Mutating a nanobody against an N-acetylmuramoyl-L-alanine amidase domain-containing protein

The target was an N-acetylmuramoyl-L-alanine amidase domain-containing protein from Pseudomonadota.

Target sequence: MSIPSSWMPNATIARVILHWTAGAHKATDFDRQHYHLLIEDDGKLIRGIPTIDLNSLPRARSGYAAHTLNCNTGSIGVSMCAMAGAIERPFKAGTQPLTKAQWDAASQAVAELCRRYTIPVGPRTVLSHAEVQANLGIQQRGKWDIAKLPFDPAFDTPRECGDRFRAEVIAKLGR

Starting nanobody, numbered sequentially like the target: QVQLQESGGGLVQPGGSLRLSCAASGTIISTSFMGWYRQAPGKERELVASIYPLDYINYAESVEGRFTISRDNVKNTLYLQMNSLKPEDTAMYYCRDKLSGSWGQGTQVTVSS

Computed backbone of the complex, before any changes:
Amino acid sequence: MSIPSSWMPNATIARVILHWTAGAHKATDFDRQHYHLLIEDDGKLIRGIPTIDLNSLPRARSGYAAHTLNCNTGSIGVSMCAMAGAIERPFKAGTQPLTKAQWDAASQAVAELCRRYTIPVGPRTVLSHAEVQANLGIQQRGKWDIAKLPFDPAFDTPRECGDRFRAEVIAKLGR
Amino acid sequence: QVQLQESGGGLVQPGGSLRLSCAASGTIISTSFMGWYRQAPGKERELVASIYPLDYINYAESVEGRFTISRDNVKNTLYLQMNSLKPEDTAMYYCRDKLSGSWGQGTQVTVSS
Repeated sequence: MSIPSSWMPNATIARVILHWTAGAHKATDFDRQHYHLLIEDDGKLIRGIPTIDLNSLPRARSGYAAHTLNCNTGSIGVSMCAMAGAIERPFKAGTQPLTKAQWDAASQAVAELCRRYTIPVGPRTVLSHAEVQANLGIQQRGKWDIAKLPFDPAFDTPRECGDRFRAEVIAKLGR
Repeated sequence: QVQLQESGGGLVQPGGSLRLSCAASGTIISTSFMGWYRQAPGKERELVASIYPLDYINYAESVEGRFTISRDNVKNTLYLQMNSLKPEDTAMYYCRDKLSGSWGQGTQVTVSS
């Protein structure tokens, strides 16, 4: 599924940050208030309530998507609707595990955003919330989206999950 | 059944070089998510380098510029060229296929004067 062009207004954007909602497989109105784009369990794209231009550089405007502490300006928030009831240690996926369909739809959508906004694909520009502290030096409050892929469980660190995601975005850009 | 066999470890002086090999069967290296990991005594196993489909390659910061991951798709073999070795590189080195979750048994690298 392609992102409708009306969802991608003119803006100056430096990053895409990948999230999960920690919620149900279908987007709620609460979820939609915090992200620009949401992805349901079957790969369906849901428009967030804040528009991308509200997070534009050089300064986020009133009503912006607040998805990443101290890292919202210049950042598009993309969230996969999943992981309600998940426990990080020991890992339990909960009742709403992240699906491969969501993950594949997310890499496709992020490729389209990177093309639209001229965002290079690298660890500082296409990254998960769990990677923000390590990659950007911005303190986070123990966020672990995306440190584990329930459908491929050998991917169990933020970096390795992020590296896979970036590889898949690059593959989608080359199509 | 995925099987991974590492070879090429040994004792080498600081500044020296080694090339590790990982012969694979039961998986196709070119379409999988492959990596080299290492474990020093008393430490957690850590990622050293990875090569994912379409030659998407990543290195640990501590080895970037010194180590090179590669593969031979005809021989179905993963490689790690290790140059400018330091005592801190001393560890057991493991090959991993991330799709199956399988590990090799490891090959020891010891860097000592």

Every structure and binding outcome here was computed rather than measured.

Between the starting design and its Phe33His variant, the starting design was predicted to bind far better. Phe33, in the binder's CDR1, had rested against the target's Phe155 and Arg164, whereas the variant could not be placed reliably on the target. Histidine is smaller and more polar, and probably made a poor partner for the target's phenyl ring.

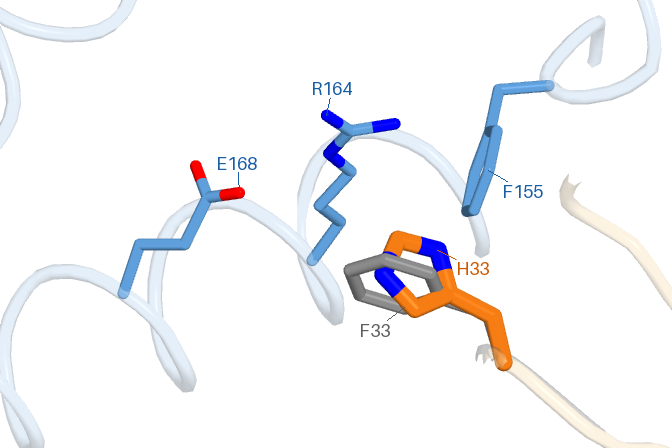
Phe33His, overlaid on the earlier pose, near target Phe155, Arg164 and Glu168, with the old side chain gray, the new one orange and target residues blue. Each close-up shows one of several predicted models, with close polar atoms joined by dashes; a bond that most other predictions lack is treated as absent in the text.

With Leu54Val, in CDR2, the binder was predicted to bind better. Leucine had touched only the target's Ala171, while valine touched Ile170 as well. The shorter, branched side chain seemed to fit this nonpolar patch of helix more snugly. This variant became the working design.

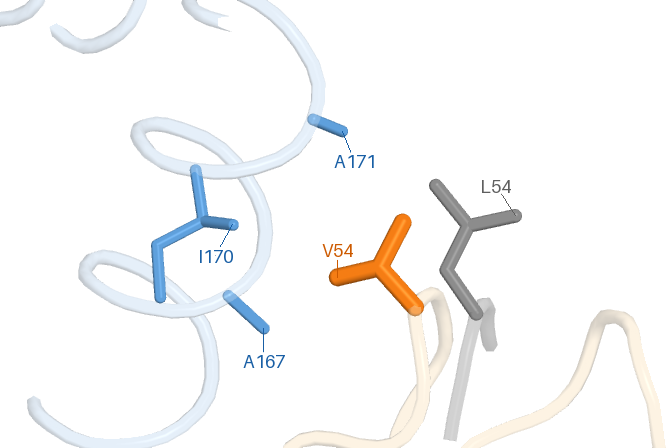
Leu54Val beside target Ala167, Ile170 and Ala171.

When Tyr56Trp was introduced into the working design, predicted binding declined sharply. Tyr56, in CDR2, had lain against the target's Asp163, Arg166, Ala167 and Ile170 and hydrogen-bonded to Arg166. Tryptophan kept all four neighbors but bonded to Asp163 instead, and the binder's framework residue Leu47 lost touch with target Glu160. The larger ring may have disturbed how the binder sat.

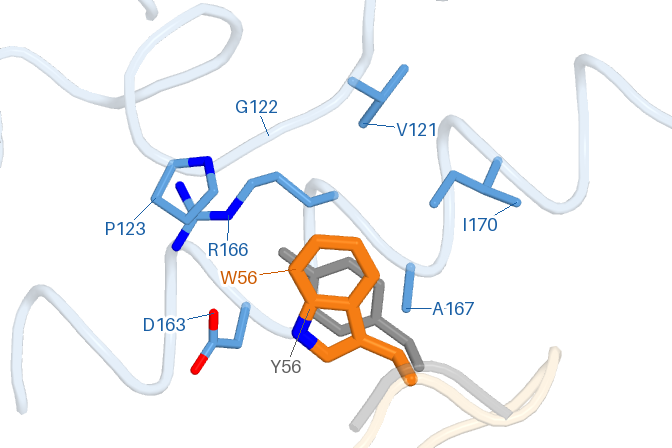
Tyr56Trp among target Asp163, Arg166, Ala167 and Ile170.

The Val54Phe + Asn58His variant had much lower predicted affinity than the working design. The binder shifted, with Phe54 leaving the target's Ala171 for Pro123, Asp163 and Arg166 while still touching Ile170. Asn58, also in CDR2, had hydrogen-bonded to target Asp163, but histidine found no lasting partner. Both framework residues Tyr37 and Leu47 gave up interactions with target Glu160. Either mutation could have been responsible.

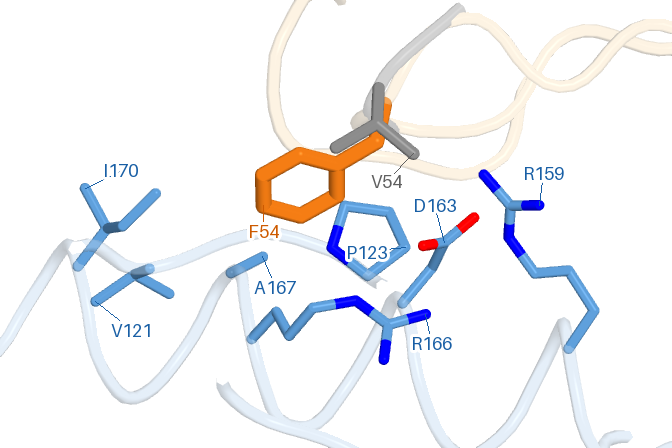
Val54Phe, with the old binder overlaid on the new pose, near target Pro123, Asp163, Arg166 and Ile170.

Of the working design and the Ser50Arg variant, the working design was by far the better predicted binder. Ser50, in CDR2, had made no consistent contact, and arginine left the binder without a credible placement. A positive charge might seem suited to the target's nearby Glu160 and Asp163, but there was probably too little room for so long a side chain.

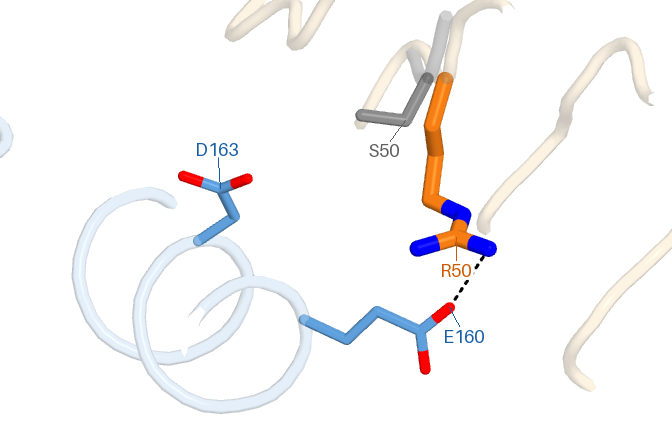
Ser50Arg near target Glu160 and Asp163.

As for Tyr59Asp, in CDR2, the binder ended up much weaker in the prediction. Position 59 hydrogen-bonded to the target's Arg159 through its backbone, and that bond survived. Elsewhere, the binder's Tyr56 and Asn58 gained contacts, while its Lys98 lost a hydrogen bond to the backbone of target Ala154. These small changes did not explain so large a drop, though the aromatic ring may have helped support the binder's own structure.

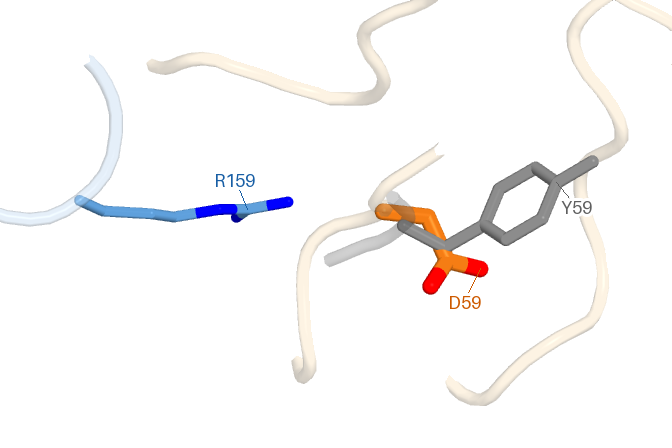
Tyr59Asp beside target Arg159.

Introducing Thr31Leu + Lys98Leu caused a steep fall in predicted binding. Position 31, in CDR1, had no regular target contact before or after. Lys98, in CDR3, had formed a salt bridge with the target's Glu160, touched Phe155 and bonded to the Ala154 backbone, and leucine did none of this. Losing the lysine was the likelier cause, although neither mutation was tested alone.

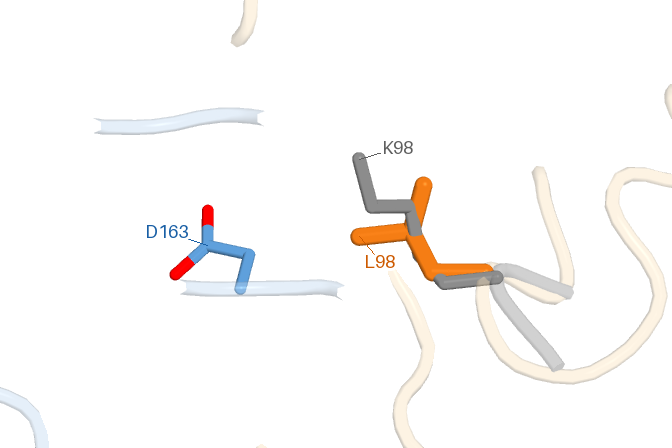
Lys98Leu, with the old binder overlaid on the new pose, and target Asp163.

Asn58Asp lowered the expected affinity greatly. Asparagine had hydrogen-bonded to the target's Asp163, and with aspartate no dependable complex emerged. The two side chains have almost the same shape, so the likely problem was replacing a hydrogen-bond donor with a negative charge next to another negative charge.

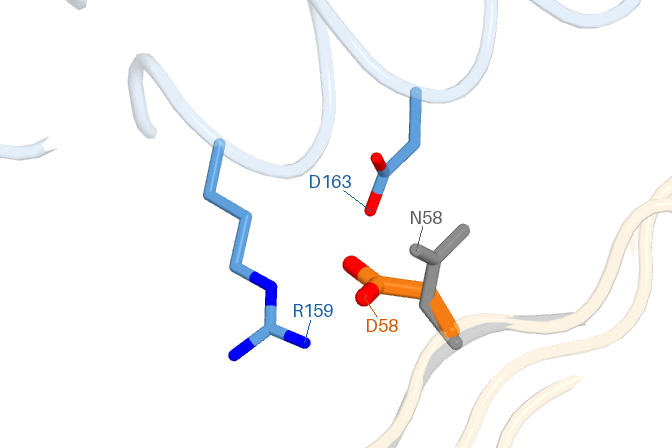
Asn58Asp, overlaid on the earlier pose, near target Arg159 and Asp163.

Compared with the Tyr52Ile variant, the working design was predicted to be the far stronger binder. Tyr52, in CDR2, had spanned the target's Phe155, Asp163, Arg164 and Ala167. With isoleucine the binder's position became uncertain, suggesting that a nonpolar side chain without the broad, flat ring could not cover this surface.

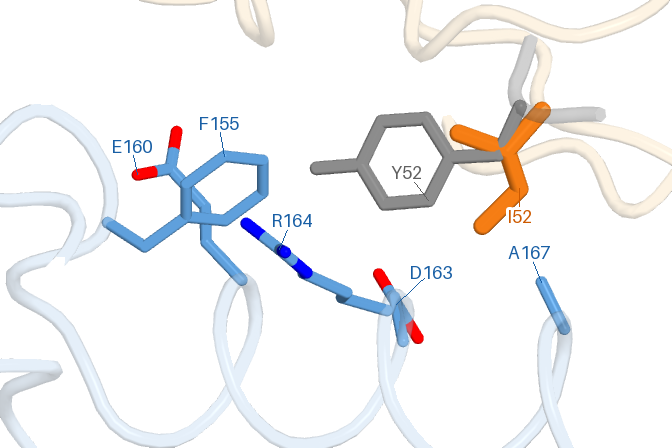
Tyr52Ile among target Phe155, Asp163, Arg164 and Ala167.

With Asn58Gln + Tyr59Phe, modelled binding came out better. Gln58 still touched the target's Asp163, though without asparagine's hydrogen bond, and Phe59 kept the backbone bond to target Arg159. The contacts did not account for the gain or assign it to either mutation, but the hydroxyl of Tyr59 appeared dispensable. Both mutations were carried into the working design.

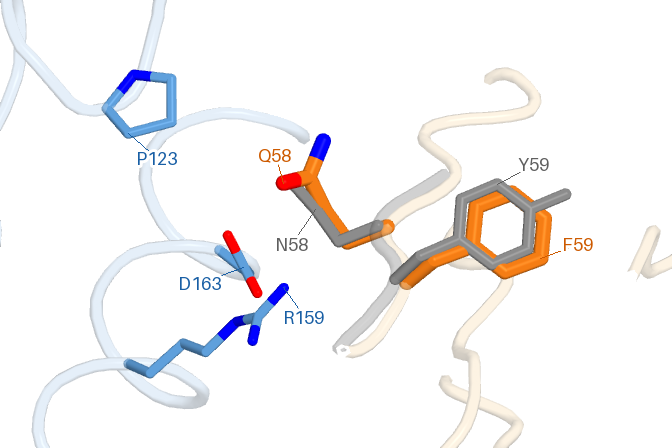
Asn58Gln + Tyr59Phe near target Pro123, Arg159 and Asp163.

When Tyr52Arg + Val54Ala was introduced, predicted binding deteriorated badly, and no reliable arrangement on the target was found. Arginine replaced the tyrosine ring with a positive charge close to the target's Arg164, while alanine offered less surface than valine to target Ile170 and Ala171. Either change, or both, could have unsettled the interface.

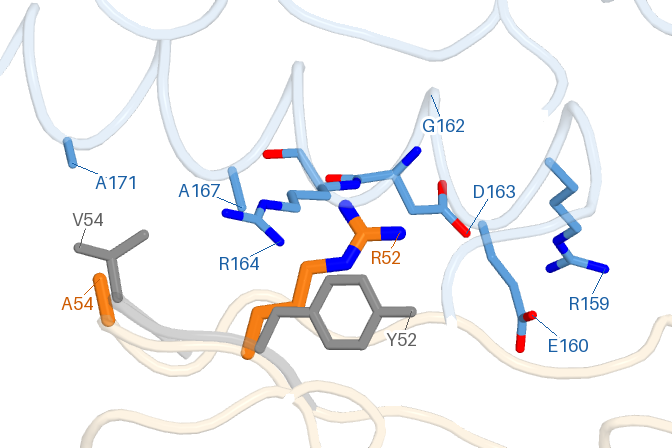
Tyr52Arg + Val54Ala, overlaid on the earlier pose, near target Asp163, Arg164, Ala167 and Ala171.

The Tyr52His + Gly101Asn variant had a computed affinity far below that of the working design. His52 kept tyrosine's contacts with the target's Asp163 and Ala167 but lost Phe155 and Arg164. In CDR3, Asn101 leaned on target Ala154, which glycine had only grazed, and the binder's Lys98 lost its bond to that residue. The smaller ring was a plausible culprit, consistent with Tyr52Ile, but its effect was not isolated.

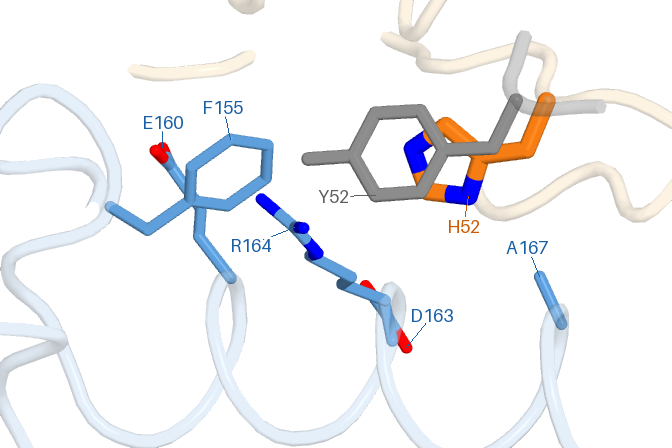
Tyr52His among target Phe155, Asp163, Arg164 and Ala167.

Between the working design and the Tyr56Ile variant, the prediction strongly favored the working design. The variant could not be positioned with any certainty. Isoleucine has neither tyrosine's reach nor a group that could hydrogen-bond to the target's Arg166. Taken with Tyr56Trp, this suggested a site that needed tyrosine's particular shape and polar tip.

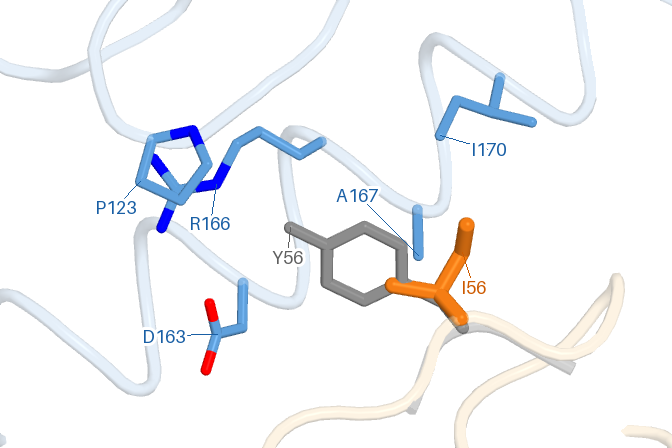
Tyr56Ile among target Asp163, Arg166, Ala167 and Ile170.

As for Val54Phe + Arg96Ile, the binder was predicted to bind far worse. Arg96, in CDR3, had just brushed the target's Ala154, and isoleucine made no stable contact. Phe54 again left target Ala171 for Pro123, Asp163 and Arg166, and the binder shifted, separating its Tyr37 from target Glu160 and its Tyr52 from target Phe155. A similar shift in both Phe54 variants pointed to the bulky ring, although it was never tried alone.

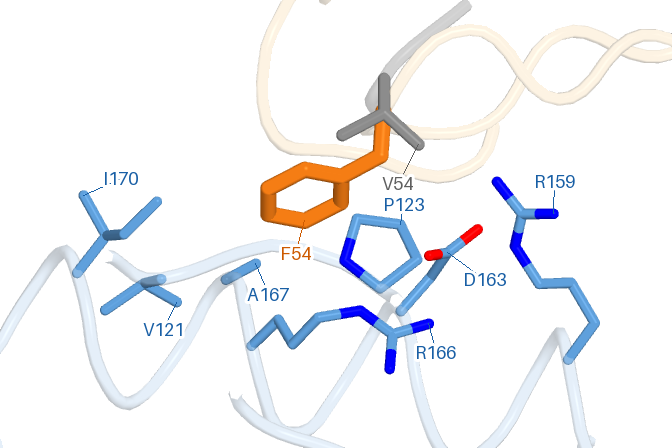
Val54Phe, with the old binder overlaid on the new pose, near target Pro123, Arg159, Asp163, Arg166 and Ile170.

When Gln58Ser was introduced, predicted binding improved. Glutamine had merely touched the target's Asp163, whereas serine hydrogen-bonded to both Arg159 and Asp163. A hydroxyl can donate and accept hydrogen bonds, which probably suited it to these oppositely charged neighbors. The binder's Val54 also gained contact with target Ala167, and its Arg96 with Ala154, though Lys98 lost its bond to the Ala154 backbone. This variant became the working design.

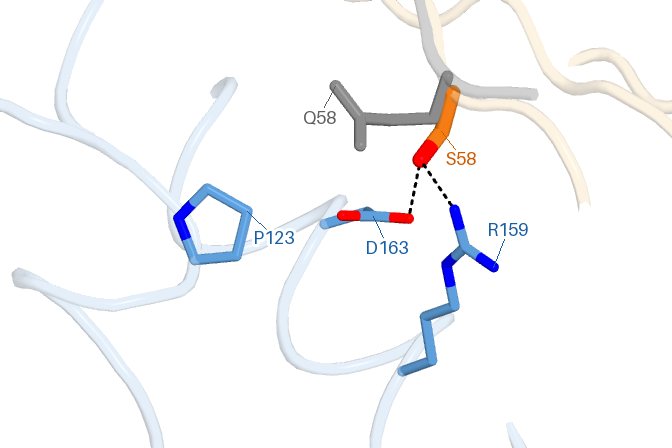
Gln58Ser near target Pro123, Arg159 and Asp163.

Phe33Trp reduced the predicted affinity relative to the working design. Tryptophan touched the same target residues as phenylalanine, Phe155 and Arg164, so the contacts offered no explanation. With histidine also disfavored, phenylalanine may simply have had the best size and polarity of the three.

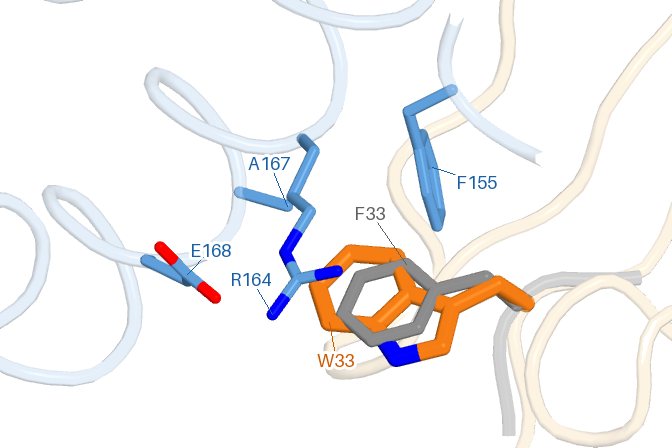
Phe33Trp beside target Phe155, Arg164, Ala167 and Glu168.

Of the working design and the Ser50His + Tyr56Met variant, the working design was predicted to bind better. Ser50 had scarcely reached the target's Asp163, while histidine bonded to it and touched Glu160. Met56, however, lost tyrosine's contact with target Ile170 and its hydrogen bond to Arg166. The binder's Ser58 also lost its bond to target Arg159, while Lys98 regained the one to Ala154. The losses apparently outweighed the gains, but the two mutations could not be judged separately.

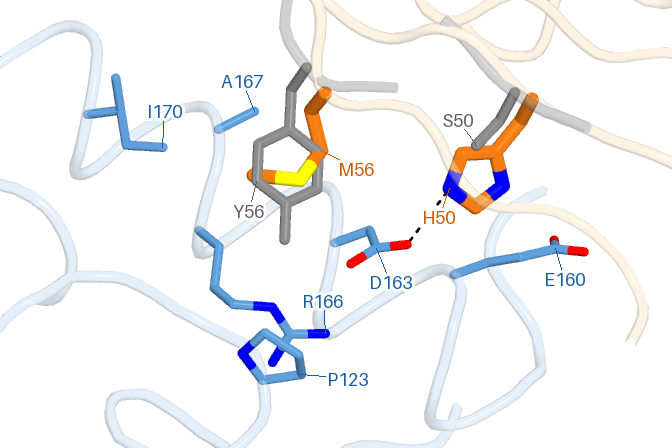
Ser50His + Tyr56Met near target Glu160, Asp163, Arg166 and Ile170.

The best design overall carried Leu54Val + Asn58Ser + Tyr59Phe. Its modelled interface was confident, and it was predicted to bind far better than the starting nanobody.

Final sequence: QVQLQESGGGLVQPGGSLRLSCAASGTIISTSFMGWYRQAPGKERELVASIYPVDYISFAESVEGRFTISRDNVKNTLYLQMNSLKPEDTAMYYCRDKLSGSWGQGTQVTVSS

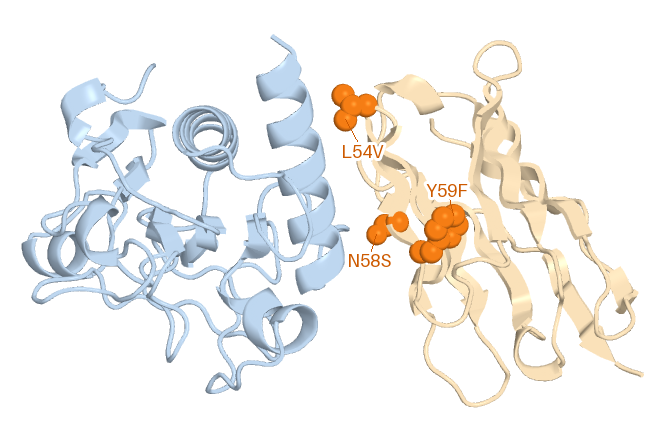
The whole final complex, with the target pale blue, the binder pale orange and side chains that differ from the start as orange spheres.

The predictions favored a binder that covered the target's helical surface from Arg159 to Ala171 and the neighboring loop at Ala154 and Phe155. Three binder aromatics were central: Phe33 and Tyr52 against target Phe155 and Arg164, and Tyr56 along the helix, bonded to target Arg166. Binder position 54 did best with compact, nonpolar valine beside target Ile170 and Ala171, and position 58 with serine bridging target Arg159 and Asp163. Position 59 bound through its backbone but seemed to need an aromatic side chain. Target Glu160 was held by the binder's Tyr37, Leu47 and positively charged Lys98.

The predictions argued against replacing the three central aromatics, even with larger rings, and against aspartate at binder position 58 or 59 or arginine at 50. Less certainly, since these changes came only in pairs, they also disfavored a bulky ring at 54 and the loss of Lys98.